A nanobody against a Streptomyces oxidoreductase C-terminal domain

This site posed a mixed chemical problem: a binder had to cover the leucine, valine and tryptophan side chains of several strands while also satisfying exposed backbone groups, a loop serine and an arginine. The target was an oxidoreductase C-terminal domain-containing protein from Streptomyces, possibly a single domain of it. All structures and effects here came from computation, and none was measured.

Target: MPGNTLTLRGTSGGGDGWSVCRLRGDRLTAVLAVDRPRDLAQARRLITAATPVDPGRIADPDAPLKTAARAAVGEAVGAV

Starting nanobody: QVQLQESGGGSVQAGGSLRLSCVASGSTSNIFPIDWYRQAPGKQRELVAGIANRVTTYYGDFVKGRFTISRDNAKNTVYLQMDSLKPEDTAVYYCAALKRVTPTTLREYWGHGTQVTVSS

A model of the two together, with the target as the first chain:
Amino acid sequence: MPGNTLTLRGTSGGGDGWSVCRLRGDRLTAVLAVDRPRDLAQARRLITAATPVDPGRIADPDAPLKTAARAAVGEAVGAV
Amino acid sequence: QVQLQESGGGSVQAGGSLRLSCVASGSTSNIFPIDWYRQAPGKQRELVAGIANRVTTYYGDFVKGRFTISRDNAKNTVYLQMDSLKPEDTAVYYCAALKRVTPTTLREYWGHGTQVTVSS
């Protein structure tokens, strides 16, 4: 069992979709998504690019998962 | 704190069927979900099936309707019915459970695995 963090997004007892994100430090390393296709797609990009993430942001199910990226989304808003 | 014990593995001819069982014991409150994974020699461990909230099921793409996951809540047991087995299904099958420890944090527990061998 790695010392990684497993974070649940969404409601564990409901039918509204959920995802589980595996983090090692500030990197997302795996995702399991059920009825959350945006979480799946965004997590795949973060994992592939090894993008640093804010772990607290990962835990907020009401925020798009891509907003957890420290550089990519916020930098795109005012950058070149 | 959570112990998982797989059973039901064995050898079967291609086209045959097996039913795996995973019994959870110990501090089983707040378990969500219970999954089956498999690992063949030289390959990465891959999701086979999972069940959450007693009714929500999901499957790995390779399953293609051949496997069915179910749960008996009275026995804390999850079953994997495997039909139309192929030699490429040969692997060690592991049961895994996620237990909620805070509203957003989970802890994972794994069984020791049960061997499934499918011969031509």

Numbering runs sequentially along each chain and follows no antibody scheme. At the start, the binder's CDR3 paired its backbone with the target strand carrying Leu6 and Leu8, while CDR1 and CDR2 lay against target Trp18 and Ser12. Each mutant was built on the best design so far and compared with it.

1. In p.Asp35Ser/p.Tyr58Met/p.Leu106Phe, three binder positions changed. Asp35 had grazed target Leu32, Tyr58 had covered Trp18, Leu32 and Val34, and Leu106 had rested on Leu8 and Val20 while hydrogen-bonding backbone to backbone with Leu6. On a quick pass, the combination seemed to hurt predicted binding badly. No reliable complex emerged. Two hydrophobic contacts had been reshaped at once, but no single replacement could be blamed.

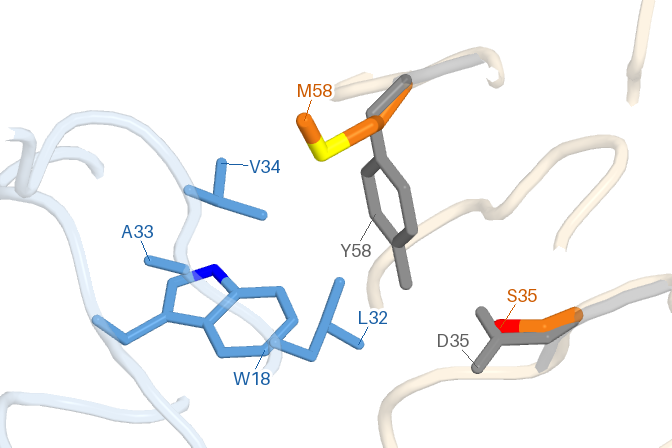
Replacements p.Tyr58Met/p.Asp35Ser on the earlier pose, with old side chains gray, new ones orange and target Trp18, Leu32 and Val34 blue. In every panel, a dashed line is a polar contact in that particular model; the text counts only contacts that most of the models share.

2. The replacement p.Asn53Ser shortened a CDR2 residue that had hydrogen-bonded to the backbone of target Ser12. It was worth a look because it severely impaired predicted binding. The binder's placement became uncertain, perhaps because serine could not reach the loop.

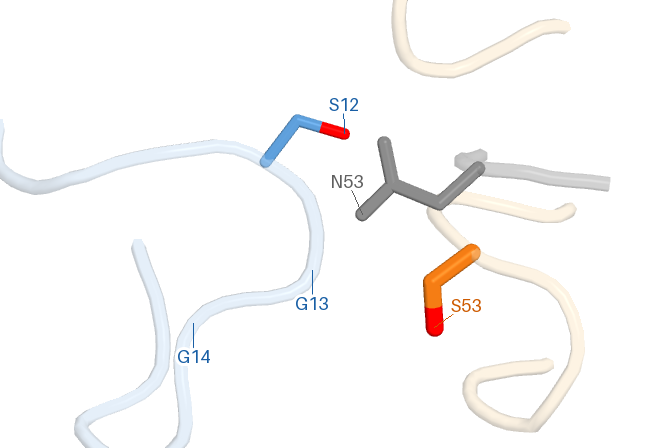
Replacement p.Asn53Ser beside target Ser12, Gly13 and Gly14.

3. With p.Leu106Asp, a carboxylate replaced the leucine lying on target Leu8 and Val20. The substitution greatly reduced predicted affinity and left no dependable pose. Burying a charge among nonpolar groups costs hydration energy, which was the likely problem.

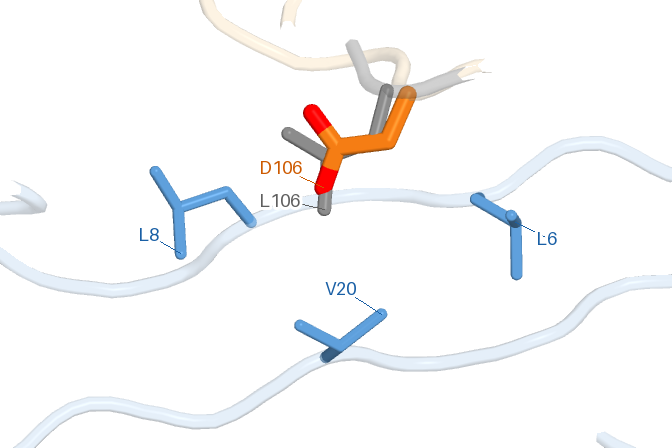
Replacement p.Leu106Asp on the earlier pose, with target Leu6, Leu8 and Val20.

4. The mutant p.Tyr58Leu exchanged the ring spanning target Trp18, Leu32 and Val34 for an aliphatic group. At first glance, it seemed very harmful to modelled binding. No convincing arrangement was found, suggesting that this patch needed a broad, flat partner as well as a hydrophobic one.

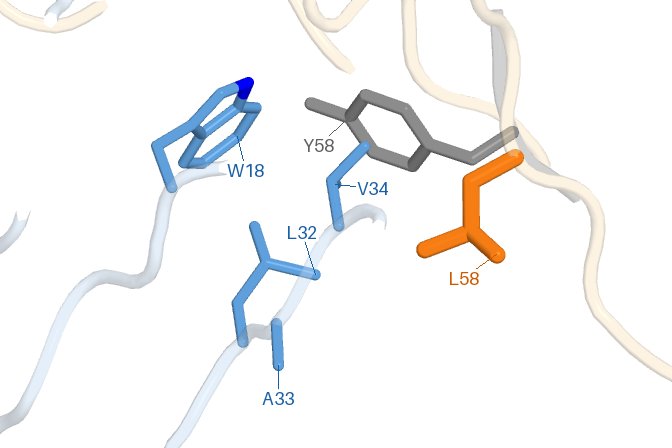
Replacement p.Tyr58Leu on the earlier pose, with target Trp18, Leu32 and Val34.

5. In CDR1, p.Ile34Thr altered a residue with no lasting target contact. It merited attention because it sharply impaired predicted binding, leaving the complex undefined. Contacts did not explain this, though isoleucine may have supported the loop from within.

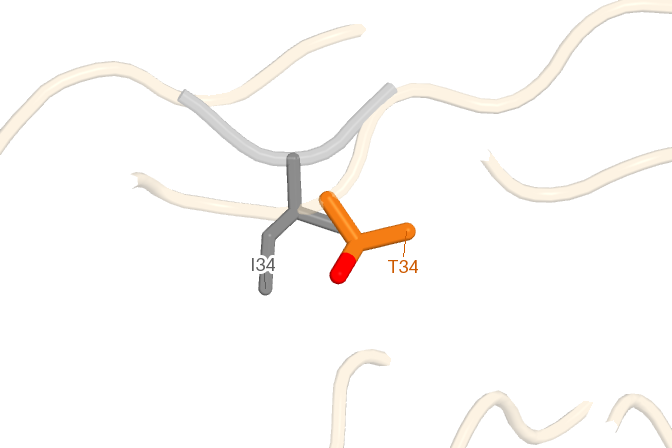
Replacement p.Ile34Thr on the earlier pose, with no target residue close enough to draw.

6. The replacement p.Tyr109Gln removed a CDR3 ring that also had no stable contact with the target. It lowered computed affinity by a wide margin, and the binder could not be placed reliably. Any role for the tyrosine was probably indirect, such as bracing CDR3.

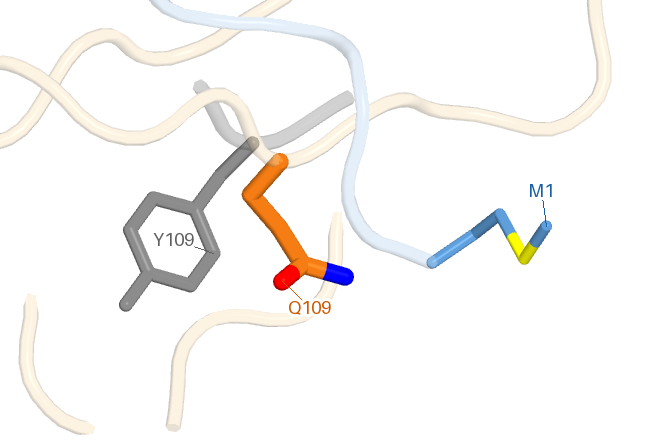
Replacement p.Tyr109Gln with target Met1.

7. Binder Thr104 had shared a backbone hydrogen bond with target Leu8 and leaned on Ala59, and p.Thr104Ser took away its methyl group. A quick assessment showed a large loss of predicted binding, with no trustworthy pose. Threonine's branch may have both filled space near Ala59 and favored the extended backbone needed for strand pairing.

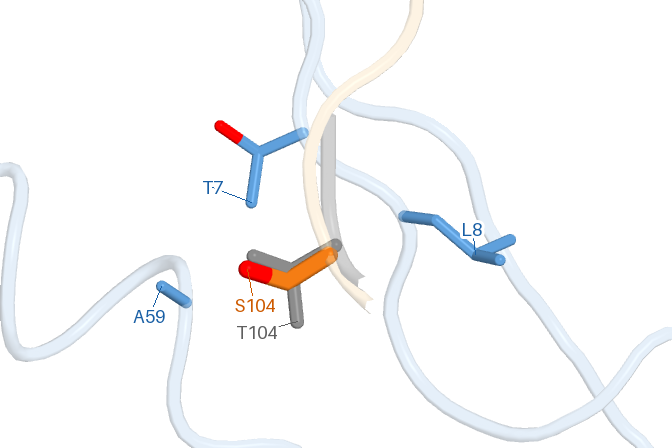
Replacement p.Thr104Ser with target Thr7, Leu8 and Ala59.

8. The mutant p.Asn53Asp/p.Arg54Ser/p.Arg107Asp changed the asparagine bonded to target Ser12 and two arginines without persistent contacts. It deserved a look because it improved predicted binding, and it became the best design so far. Asp53 only brushed Ser12, while Ser54 and Asp107 made no regular contact, so direct interactions did not explain the gain. A more negative binder may have suited the arginine-rich target, but the replacements were not separated.

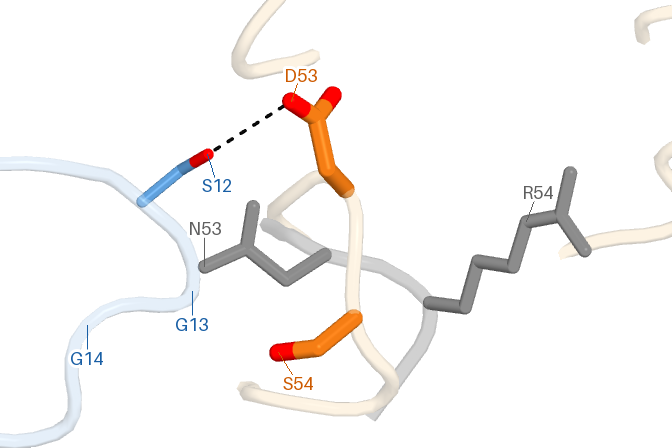
Replacements p.Asn53Asp/p.Arg54Ser beside target Ser12, Gly13 and Gly14.

9. Binder Arg100, originally hydrogen-bonded to target Ser12, only skimmed Ser12 and Leu8 by the time p.Arg100Phe was tried. The substitution markedly reduced predicted affinity and gave no credible complex. Such light contacts hardly accounted for this, although a rigid ring may have fitted poorly where a flexible, polar chain had been.

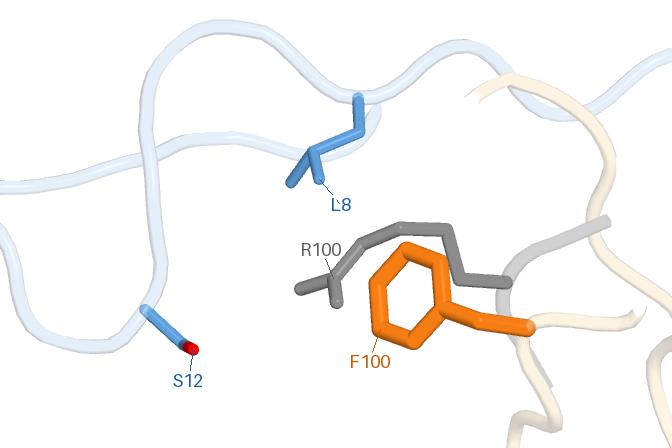
Replacement p.Arg100Phe on the earlier pose, with target Leu8 and Ser12.

10. With p.Phe32Asn, a small amide replaced the CDR1 ring that lay against target Leu8, Ser12 and Trp18. On first inspection, it seemed to weaken computed binding drastically. The pose became unreliable, probably because asparagine could not cover the same nonpolar surface.

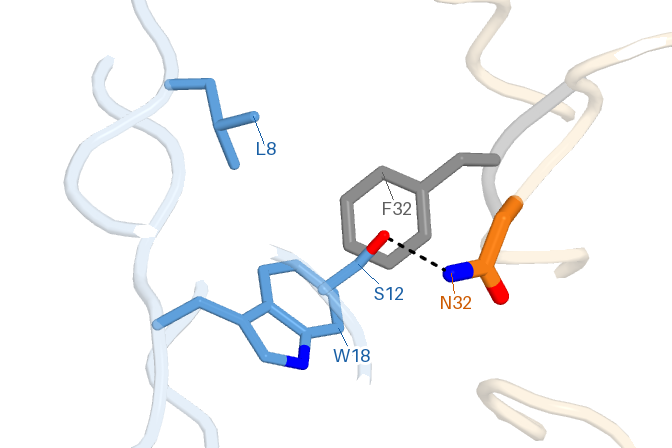
Replacement p.Phe32Asn with target Leu8, Ser12 and Trp18.

11. The replacement p.Leu106Ile moved the branch point of a side chain then nestled among target Leu6, Leu8 and Val20. It was worth examining because it heavily impaired predicted binding, and no firm placement survived. Since size and hydrophobicity barely changed, shape was the likely cause.

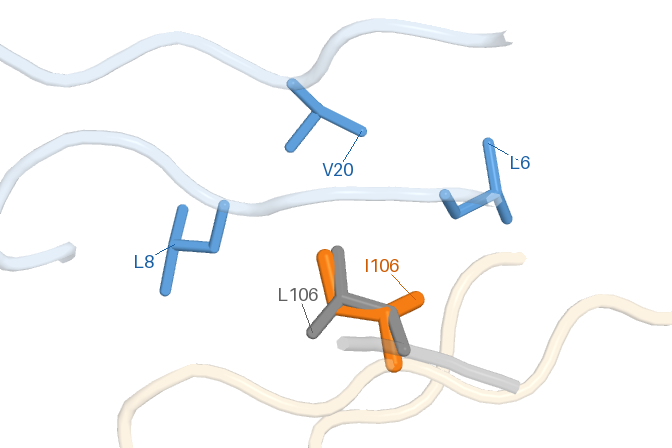
Replacement p.Leu106Ile with target Leu6, Leu8 and Val20.

12. In CDR1, p.Pro33Ser removed a proline that had pressed against target Trp18. The substitution greatly enhanced predicted affinity and was carried forward. Ser33 made no consistent target contact, but binder Thr56 gained a hydrogen bond to Ser12. Releasing proline's backbone constraint may have let the loops settle better, outweighing the lost contact.

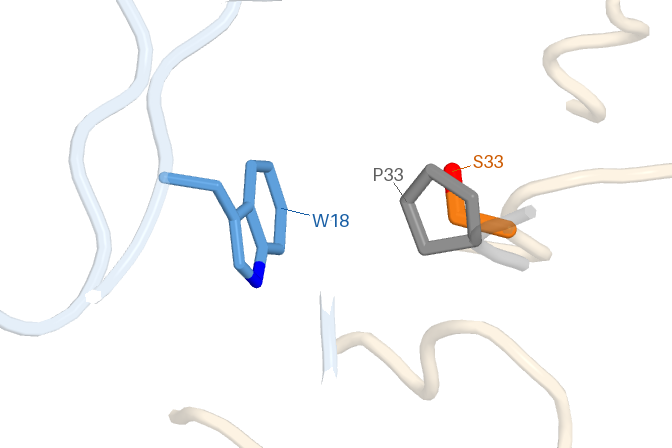
Replacement p.Pro33Ser with target Trp18.

13. The mutant p.Thr105Ala trimmed a CDR3 residue that had only grazed target Leu6. A quick pass suggested it was neutral for predicted binding, and it was not kept. Alanine grazed Leu6 too. At target Ser12, binder Asp53 gained a hydrogen bond, Thr56 lost one and Phe32 lost contact, while Leu106 slipped off the Leu6 side chain. These shifts apparently mattered little overall.

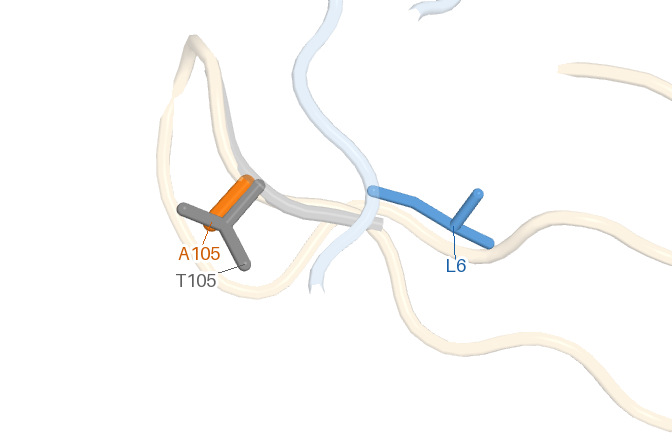
Replacement p.Thr105Ala with target Leu6.

14. With p.Asp53Glu, the acidic side chain resting against target Ser12 grew by one methylene. This was informative because it did not appreciably move predicted binding, so Asp53 stayed. Glutamate rested on Ser12 as well, suggesting that the loop had room for either length.

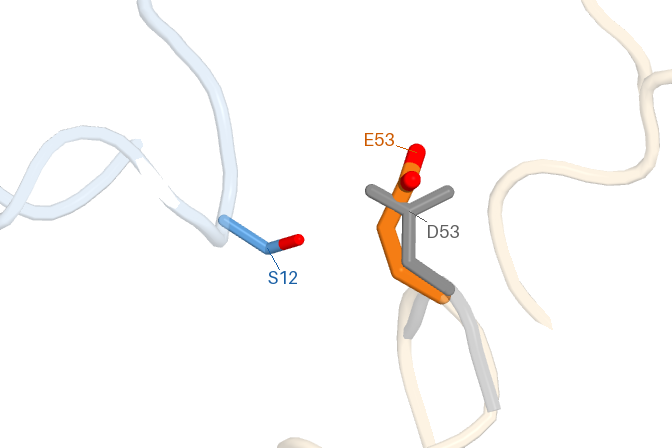
Replacement p.Asp53Glu with target Ser12.

15. In p.Tyr58Phe/p.Leu98Tyr/p.Thr105Ser, the outgoing tyrosine had covered target Trp18 and Val34, the leucine had met Val20 and the threonine had brushed Leu6. The set was about neutral with respect to predicted affinity and was not adopted. Phe58 covered Trp18, Leu32 and Val34, Tyr98 contacted Leu6 instead of Val20, and Ser105 still brushed Leu6. The ring at position 58 seemed to matter more than its hydroxyl, though opposing effects could have cancelled.

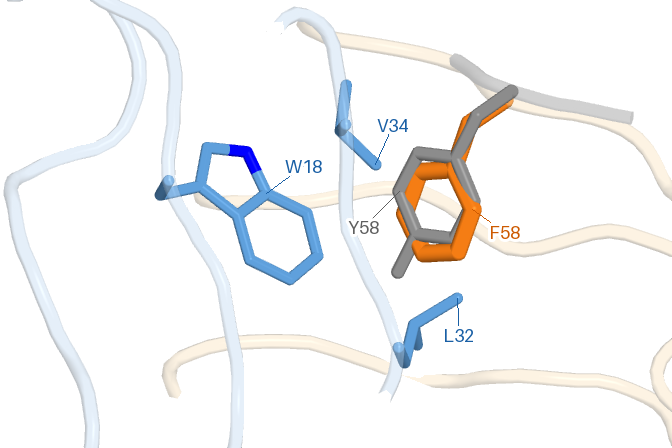
Replacement p.Tyr58Phe with target Trp18, Leu32 and Val34.

16. The replacement p.Val55Gly removed a CDR2 side chain with no sustained target contact. On a quick look, it seemed to help predicted binding, and it joined the best design so far. Gly55 made no steady contact either, but its neighbors shifted. Binder Asp53 went from resting on target Ser12 to hydrogen-bonding with it, and Ser54 came against Ser12, while Thr56 lost its bond there and Ala52 left Trp18. Glycine probably permitted a turn that suited the target loop.

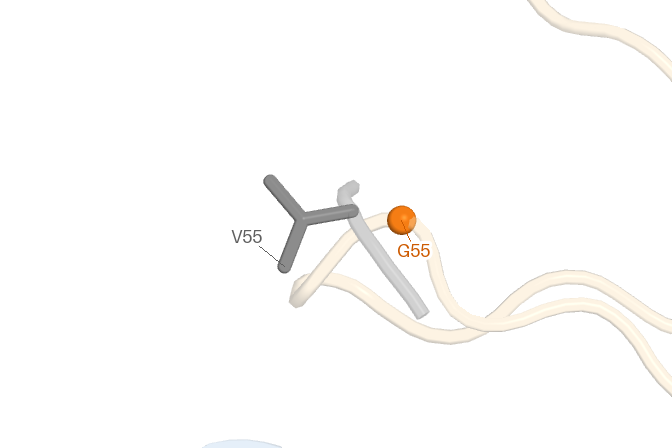
Replacement p.Val55Gly, with no target residue close enough to draw.

17. The replacement p.Leu106Ile was tried in this newer background, where leucine still met target Leu6, Leu8 and Val20. It was worth noting because it strongly impaired predicted binding. Isoleucine kept the backbone bond to Leu6 and the contacts with Leu6 and Leu8, but missed Val20. Binder Leu98 also lost Val20, and Phe32 shifted from Ser12 to Val20. Branching nearer the backbone apparently shortened the reach and disturbed the surrounding packing.

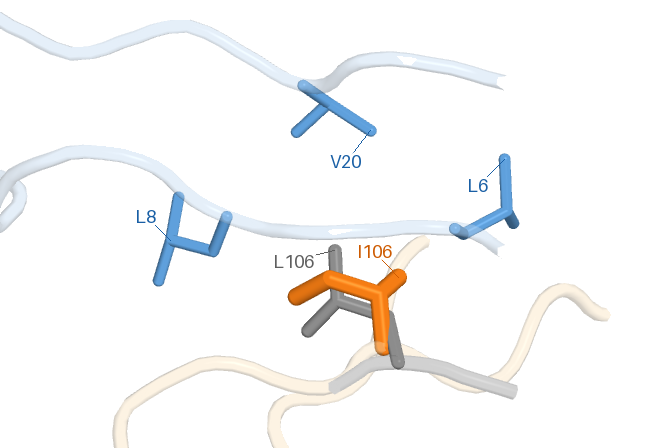
Replacement p.Leu106Ile with target Leu6, Leu8 and Val20.

18. The mutant p.Asp53Ser/p.Thr104Asn/p.Glu108Gln altered the hydrogen-bond partner of target Ser12, the threonine against Leu8 and Ala59, and a glutamate that touched Leu6 and formed a salt bridge with Arg22. Together they reduced predicted affinity steeply. Ser53 lost Ser12, Asn104 kept its backbone bond to Leu8 but left Ala59, and Gln108 still touched Leu6 but lost the salt bridge. Binder Leu106 also stopped packing against Leu6. New hydrogen bonds from Gln108 to target Asn4 and from Asp107 to target Thr5, plus contact between binder Leu47 and target Leu32, evidently did not compensate. The loss could not be assigned to one replacement.

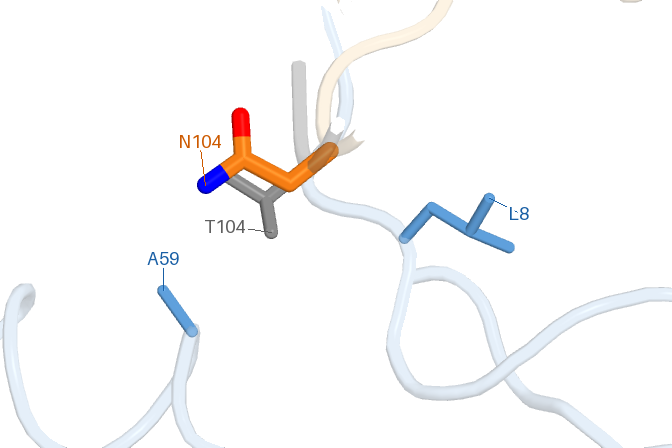
Replacement p.Thr104Asn with target Leu8 and Ala59.

The best design overall was mutant 16, carrying p.Pro33Ser/p.Asn53Asp/p.Arg54Ser/p.Val55Gly/p.Arg107Asp. Its predicted binding was far better than that of the starting nanobody, and its interface was modelled with confidence.

Final nanobody: QVQLQESGGGSVQAGGSLRLSCVASGSTSNIFSIDWYRQAPGKQRELVAGIADSGTTYYGDFVKGRFTISRDNAKNTVYLQMDSLKPEDTAVYYCAALKRVTPTTLDEYWGHGTQVTVSS

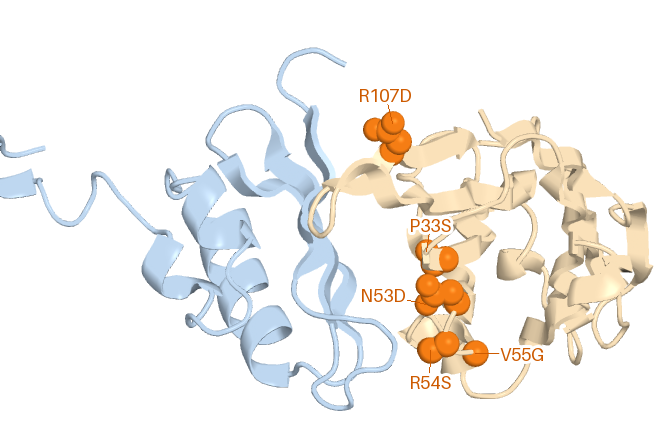
The final complex, with the target pale blue, the binder pale orange and side chains that differ from the start as orange spheres.

For this target, the predictions favored a CDR3 paired with the Leu6 to Leu8 strand, using binder Thr104 against target Ala59 and binder Leu106 to reach Val20. They favored aromatic rings at binder positions 32 and 58, flanking target Trp18, and an acidic residue at 53, or the original asparagine rather than serine, beside target Ser12. Binder Leu98 on target Val20 and the salt bridge from binder Glu108 to target Arg22 completed the interface, though neither was tested alone. Binder Arg45 lay near Arg22, a possible repulsion that went untested.

The predicted gains came with serine at 33, glycine at 55 and a group of changes that lowered positive charge, while the hydrophobic center stayed largely intact. The predictions argued against charge or altered branching at 106, serine at 104, loss of either aromatic ring, and the replacements tried at binder Ile34, Arg100 and Tyr109, which seemed to matter despite little or no direct contact.